Scientist: The target is bacterial guanylate kinase: MGGDSRFNMERGNLFIISAPSGAGKTTLCRRVLKKIPDLVFSISHTTRSPRAGEISGSDYYFVSSEEFDRLVCEGAFIEWARVHDHCYGTSRKEVLYRMEHGLDVLLDIDIQGAREVVSIFADAVTVFILPPSLSELEKRLIGRGTEDIAELQMRLDNARKELRAVEEYEFAVLNDDLDRAVTDFTGIVLAFRNRTVRTLQRPGLAEALQIG

The starting minibinder is: QRLSPEERRALRQGLRYLIREMRAFYAANGEPNMAEMNAAFDRAMAEAHRRYGGNPRLYQAILNAYSRELSELR

Predicted complex (target, then binder):
Amino acid sequence: MGGDSRFNMERGNLFIISAPSGAGKTTLCRRVLKKIPDLVFSISHTTRSPRAGEISGSDYYFVSSEEFDRLVCEGAFIEWARVHDHCYGTSRKEVLYRMEHGLDVLLDIDIQGAREVVSIFADAVTVFILPPSLSELEKRLIGRGTEDIAELQMRLDNARKELRAVEEYEFAVLNDDLDRAVTDFTGIVLAFRNRTVRTLQRPGLAEALQIG
Amino acid sequence: QRLSPEERRALRQGLRYLIREMRAFYAANGEPNMAEMNAAFDRAMAEAHRRYGGNPRLYQAILNAYSRELSELR
């Protein structure tokens, strides 16, 4: 039964990860992607300019506003949003094709995007990354030292609001010790790889065991 | 942004079209590689865009319904 799907052989899971700024999400994602086989990152499109060290095709697909609008019209995005002065979009092909090939897809999006994706992908697994404390979060935001006091306070207030969203997520991973956080996230991914509906999609397994 | 009754009927028709096209593709091609799947999706999306792209909200709804259908476990 599991291997007889007309759209795919074994379908991967979609993992949505969100965190307030400063929680260490980027470093955690990089470690997890290196550790877990057959987990791939969904590279988002954005109209903002790359920052120092960011690479198109790795961190984001950096595109013009005109190209972004064309992609919207072509249905290229599962979801997209304007965030301040820039747009962000999640590629439909990158997510769906990878899942169809049995790859788990890691999608790094904000809380509003996560709500929209869950409204479409009801089986998406949502994971929120928590910093070890508010004081550590503040320290990291202050340590950047590039904004005035009013802007820093606004970012801290936004981070506090974002933390309250943790209750909307199925899982929360504490990012205190990075190795432990990597282990905890790995545990979530592996658990979902072993759900009965996933395992029985393996070609021929249910038939060989006469299940069903 | 609610769809009209006529748009909801078109949504169902568009979804059925995409599902049928991809089912026919898999039936004809067994275990396609990534390039073959990408080409098939691109062809189906292009035709859907031709049929429904003049109504952007309907077109997006068709694609989202299709994405939900592909993503759901049995």

Colleague: All structures and binding changes here come from computed predictions for each variant, not from measurements.

Scientist: What does N38D+L70V do to the binder?

Colleague: N38 grazes target Y97, while L70 rests against target F7 and L96, its backbone hydrogen-bonding to R11. The variant ranks worse, so the starting design remains our template. The prediction cannot place it reliably, and either mutation could be responsible.

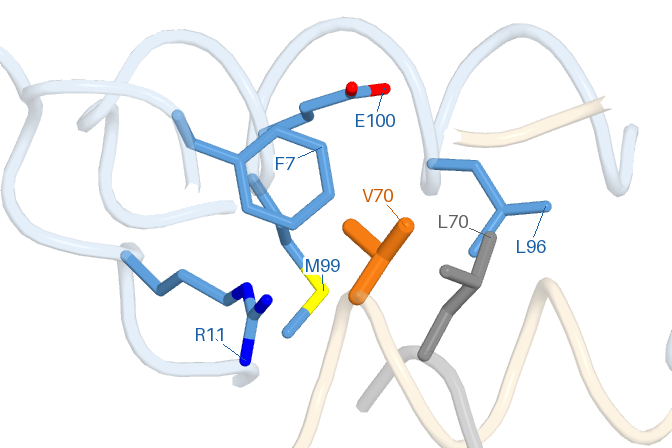
L70V beside target F7, R11 and L96, with the old side chain gray, the new one orange and target residues blue. The close-ups each come from a single predicted structure, whose polar contacts are dashed; the description keeps to bonds found in a majority of the models.

Scientist: And M37Y+Y59H?

Colleague: M37, in helix 2, touches target H101; Y59, in helix 3, lies against target E74 and hydrogen-bonds to its backbone. Predicted affinity is much higher, making this the template. Y37 meets target K93 and Y97, H59 keeps the hydrogen bond, and binder P32, M34 and Y66 gain contacts. An aromatic ring plausibly suits the lysine's hydrocarbon stretch and the neighbouring tyrosine, though neither mutation is tested alone.

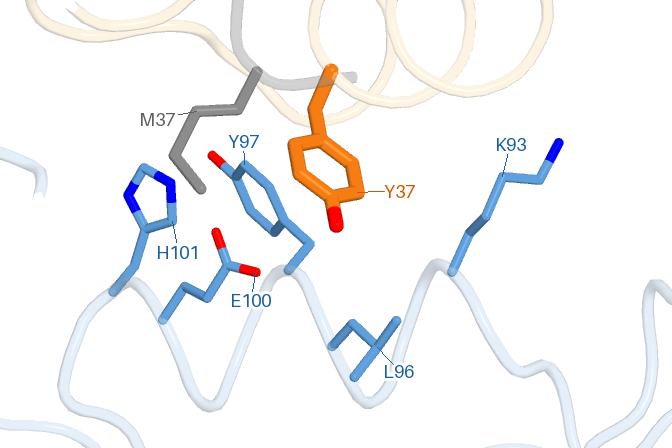
M37Y with target K93, Y97 and H101.

Scientist: How about G30P+N38Y?

Colleague: The backbone of loop residue G30 hydrogen-bonds to target R6, and N38 now touches target K93. This is a predicted gain, and both mutations carry forward. P30 has no steady contact and binder M34 loses target E94 and R98, but Y38 spreads across target K93, E94 and Y97. That broader packing may help, although a contribution from proline cannot be excluded.

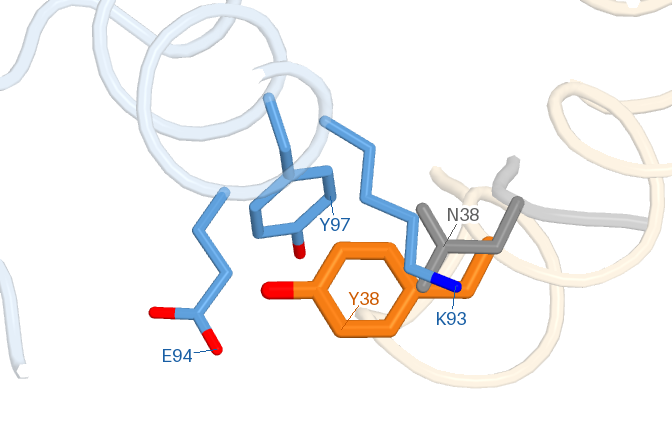
N38Y with target K93, E94 and Y97.

Scientist: What happens with N64Y+R68I?

Colleague: In helix 3, N64 hydrogen-bonds to target R92 and touches I120, while R68 bonds to the backbone of target S119. The modelled interface deteriorates sharply, so the template stands. No reliable pose emerges, perhaps because both polar side chains are replaced.

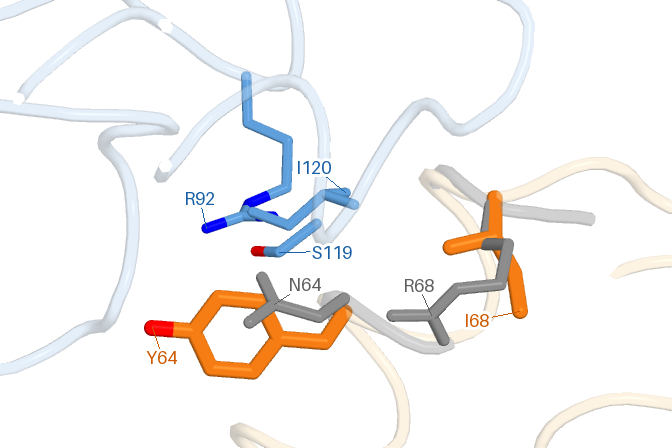
N64Y+R68I near target R92, S119 and I120.

Scientist: And S67E alone?

Colleague: S67, also in helix 3, hydrogen-bonds to target R92 and sits against F121. The variant ranks far worse and is dropped. Its placement is uncertain, but glutamate may be too large here, despite its potential attraction to arginine.

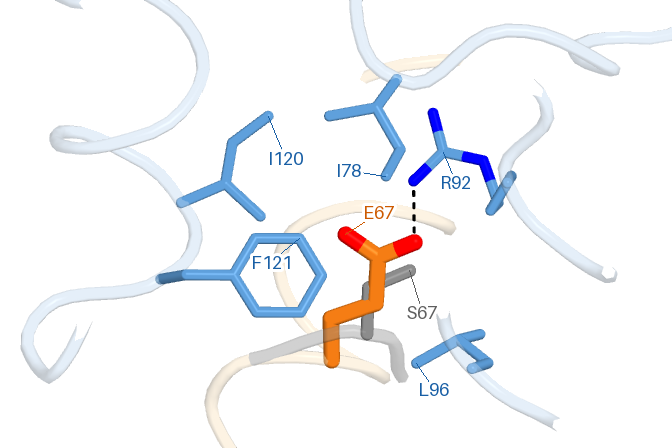
S67E among target R92, L96 and F121.

Scientist: What about D42T+S67R?

Colleague: Besides that serine, this replaces D42 in helix 2, which forms a salt bridge with target K93. The predicted loss is large, and we keep the template. There is no dependable pose; removing the charge pair or crowding position 67 could each explain it.

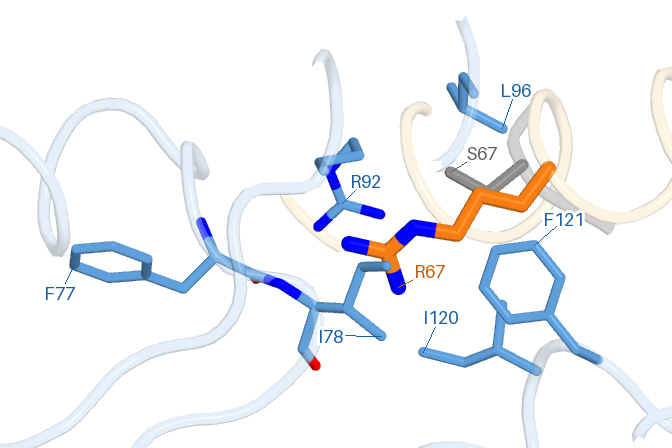
S67R laid onto the template's pose, near target R92, L96 and F121.

Scientist: How does P32V+L70Y fare?

Colleague: P32, in a loop, brushes target Y97 and H101; L70 still contacts target F7, L96 and R11. The variant is expected to be a weaker binder and is set aside. V32 remains peripheral, while Y70 keeps the backbone bond and lies against target R11, L96 and E100, leaving F7. Losing that hydrophobic contact may be the cost.

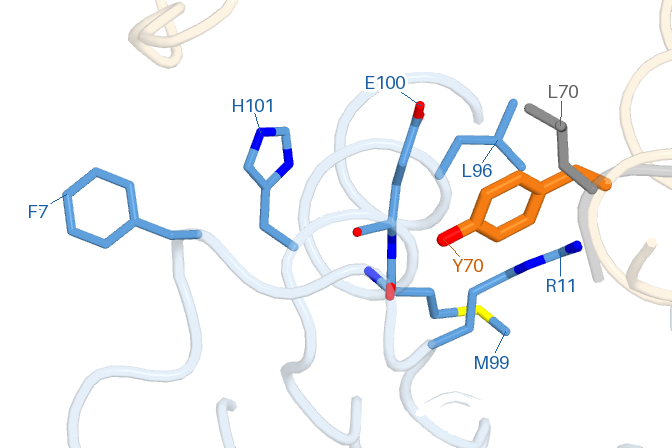
L70Y with target F7, R11, L96 and E100.

Scientist: And R23I+F41E?

Colleague: R23, in helix 1, leans on target F7, and F41, in helix 2, covers target R92, K93 and L96. Predicted affinity is far lower, so neither mutation stays. The pose is unresolved. Glutamate may substitute poorly for the ring's packing even beside positive charges, but R23I could also matter.

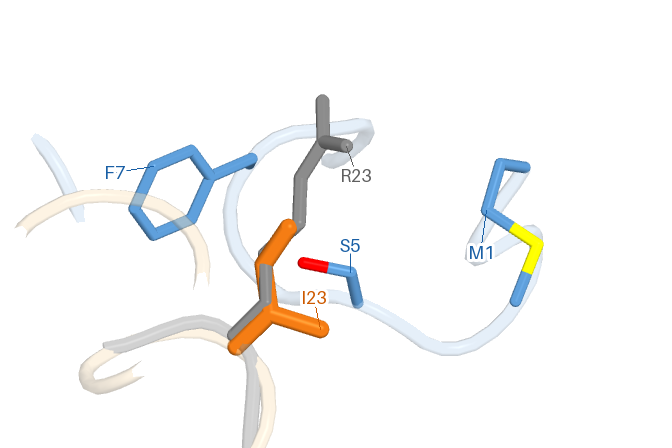
R23I laid onto the template's pose, near target M1, S5 and F7.

Scientist: What does N64Q do?

Colleague: It lengthens the amide side chain that contacts target R92 and I120. The variant ranks far worse, and asparagine stays. No trustworthy arrangement is predicted, but such sensitivity to one extra carbon suggests the hydrogen bond needs a precise reach.

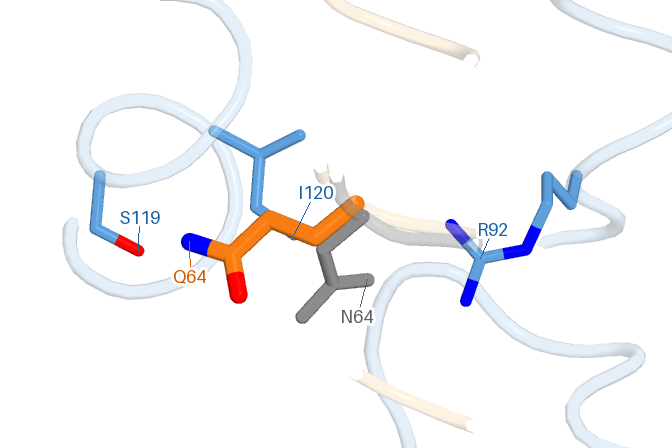
N64Q near target R92, S119 and I120.

Scientist: What about P32I+Y37H?

Colleague: P32 lightly touches target Y97 and H101, and Y37 rests on target K93 and Y97. The result is a large predicted loss, leaving the template unchanged. The binder shifts to another pose, with both new residues against target Y61 and a backbone bond from I32 to target F62. Losing the tyrosine may weaken the original site's appeal.

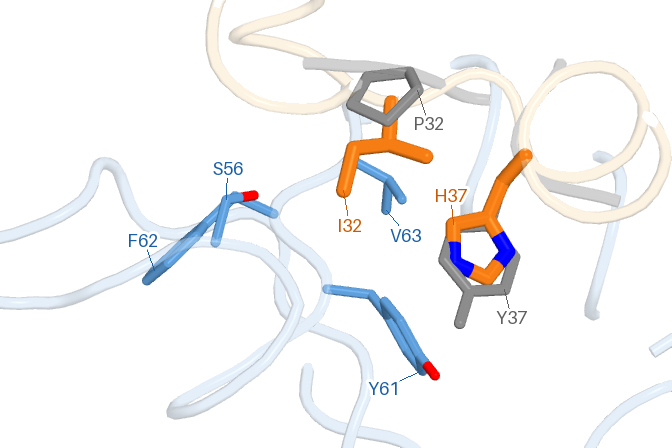
P32I+Y37H near target Y61 and F62, with the old binder laid onto the new pose.

Scientist: And L63R?

Colleague: L63, in helix 3, nestles against target G75 and R92, its backbone hydrogen-bonding to the latter. The modelled interface deteriorates greatly, so leucine is retained. The binder has no convincing placement; a long, positive side chain probably fits badly beside the target's arginine.

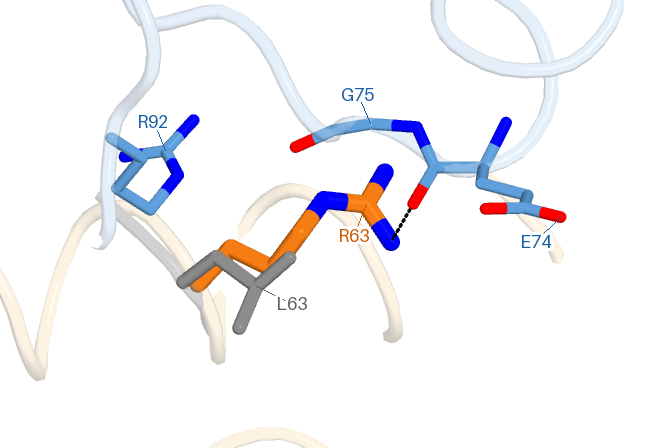
L63R with target E74, G75 and R92.

Scientist: How does M34W compare?

Colleague: M34, in helix 2, meets target Y97 through packing and a backbone hydrogen bond. Predicted affinity is about the same, and the template keeps methionine. Tryptophan makes the same contacts, so its bulk appears tolerated but unrewarded.

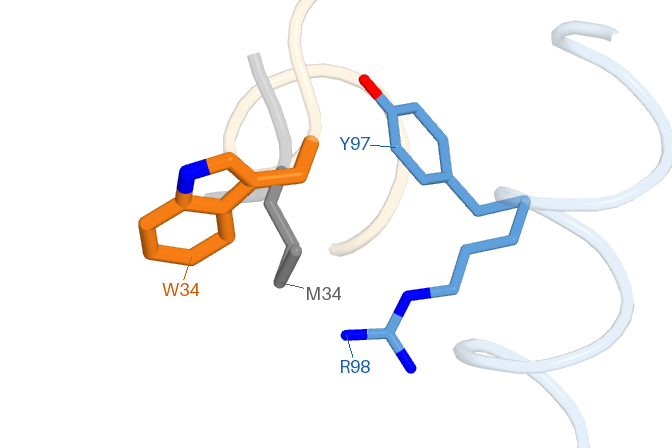
M34W beside target Y97 and R98.

Scientist: What about L63R+E72D?

Colleague: L63 contacts target G75 and R92, while E72, in the binder's tail, only skims target R11. This ranks far worse and is discarded. The pose is again uncertain, and L63R, given its effect alone, probably suffices to explain the loss.

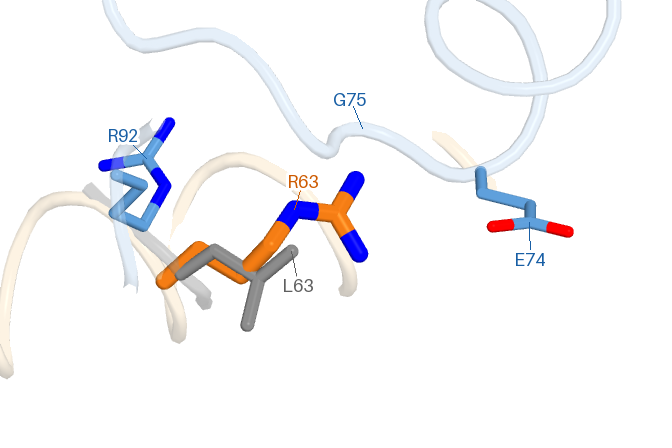
L63R from the paired variant, near target E74, G75 and R92.

Scientist: And L73D?

Colleague: L73, also in the tail, hardly reaches target R11. The ranking is essentially unchanged, as is the template. D73 forms a salt bridge with target R11 and touches V197, while binder Y37 loses target K93. These may offset each other, or a charge pair on the tail may simply add little.

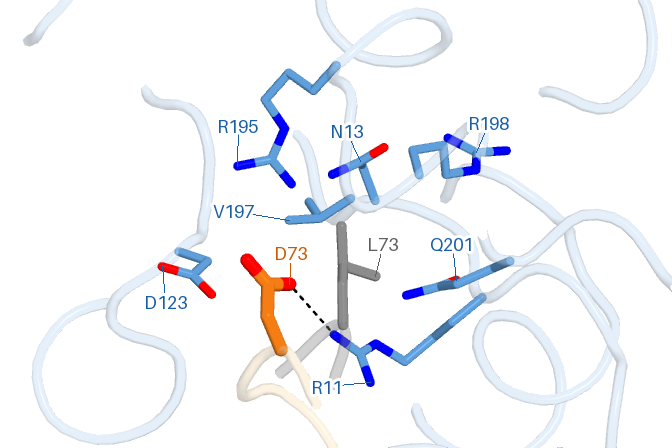
L73D with target R11 and V197.

Scientist: What does L70V do by itself?

Colleague: L70 lies against target F7 and L96, with its backbone bonded to R11. Predicted affinity is higher, and this becomes the template. Valine keeps the same contacts, so they don't explain the gain. The earlier loss with N38D+L70V may therefore reflect N38D, although the template differs too.

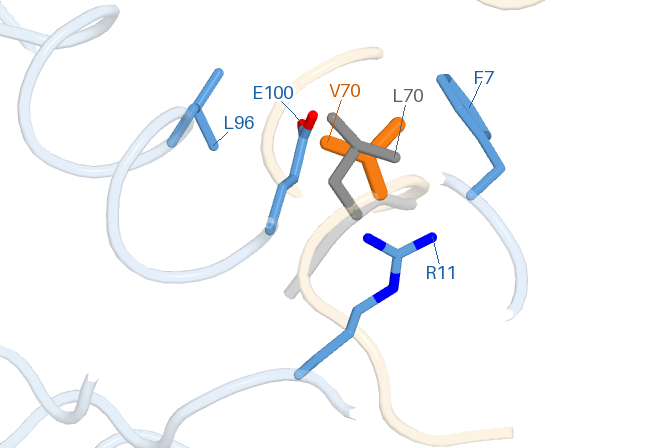
L70V with target F7, R11 and L96.

Scientist: And S67N+L73F?

Colleague: S67 hydrogen-bonds to target R92 and touches L96 and F121; L73 now rests on target V197. The variant is expected to be a much weaker binder and is not kept. No pose is well supported. Every variant enlarging position 67 fares badly, suggesting limited room, though L73F may contribute.

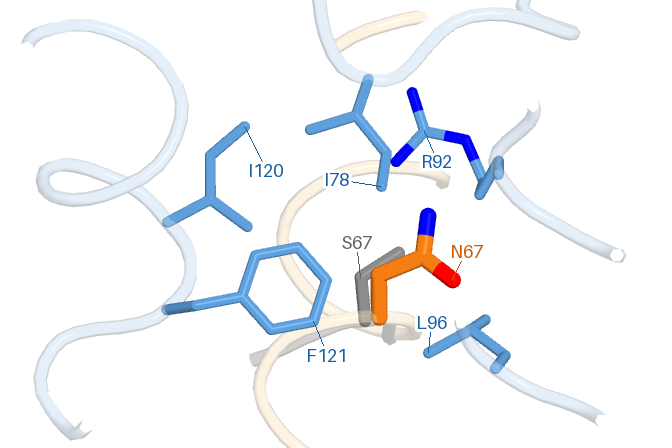
S67N laid onto the template's pose, near target R92, L96 and F121.

Scientist: Which design ranks best overall?

Colleague: The one carrying G30P+M37Y+N38Y+Y59H+L70V, which ranks far better than the start and has a confidently predicted interface: QRLSPEERRALRQGLRYLIREMRAFYAANPEPNMAEYYAAFDRAMAEAHRRYGGNPRLHQAILNAYSREVSELR

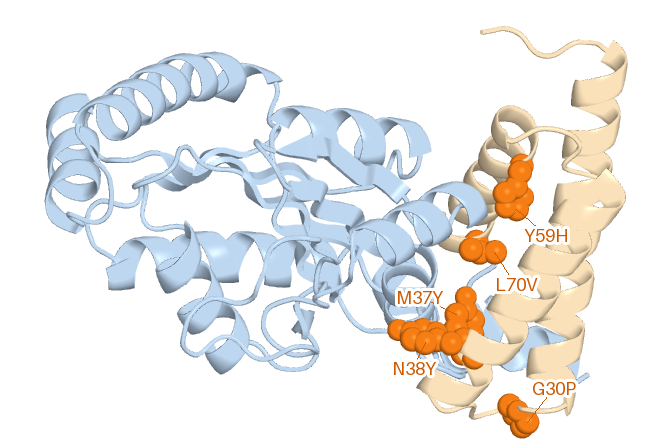
The final complex, with the target pale blue, the binder pale orange and side chains differing from the start as orange spheres.

Scientist: So what does this target want from a binder?

Colleague: The predictions favor aromatic packing along the target helix from R92 to Y97, supplied by binder Y37, Y38 and F41, with D42 pairing with target K93. Those positions only change alongside others, so their individual shares are uncertain.

Single mutations give clearer guidance in helix 3. Around target R92, the predictions favor leucine over arginine at binder position 63, and short hydrogen-bonding side chains at 64 and 67: asparagine and serine. At 70, they prefer compact, hydrophobic valine against target F7 and L96.

They argue against lengthening 64 or 67, placing positive charge at 63, or assuming an acid will help just because a basic residue is nearby. Extra bulk at 34 and a salt bridge from 73 make little predicted difference.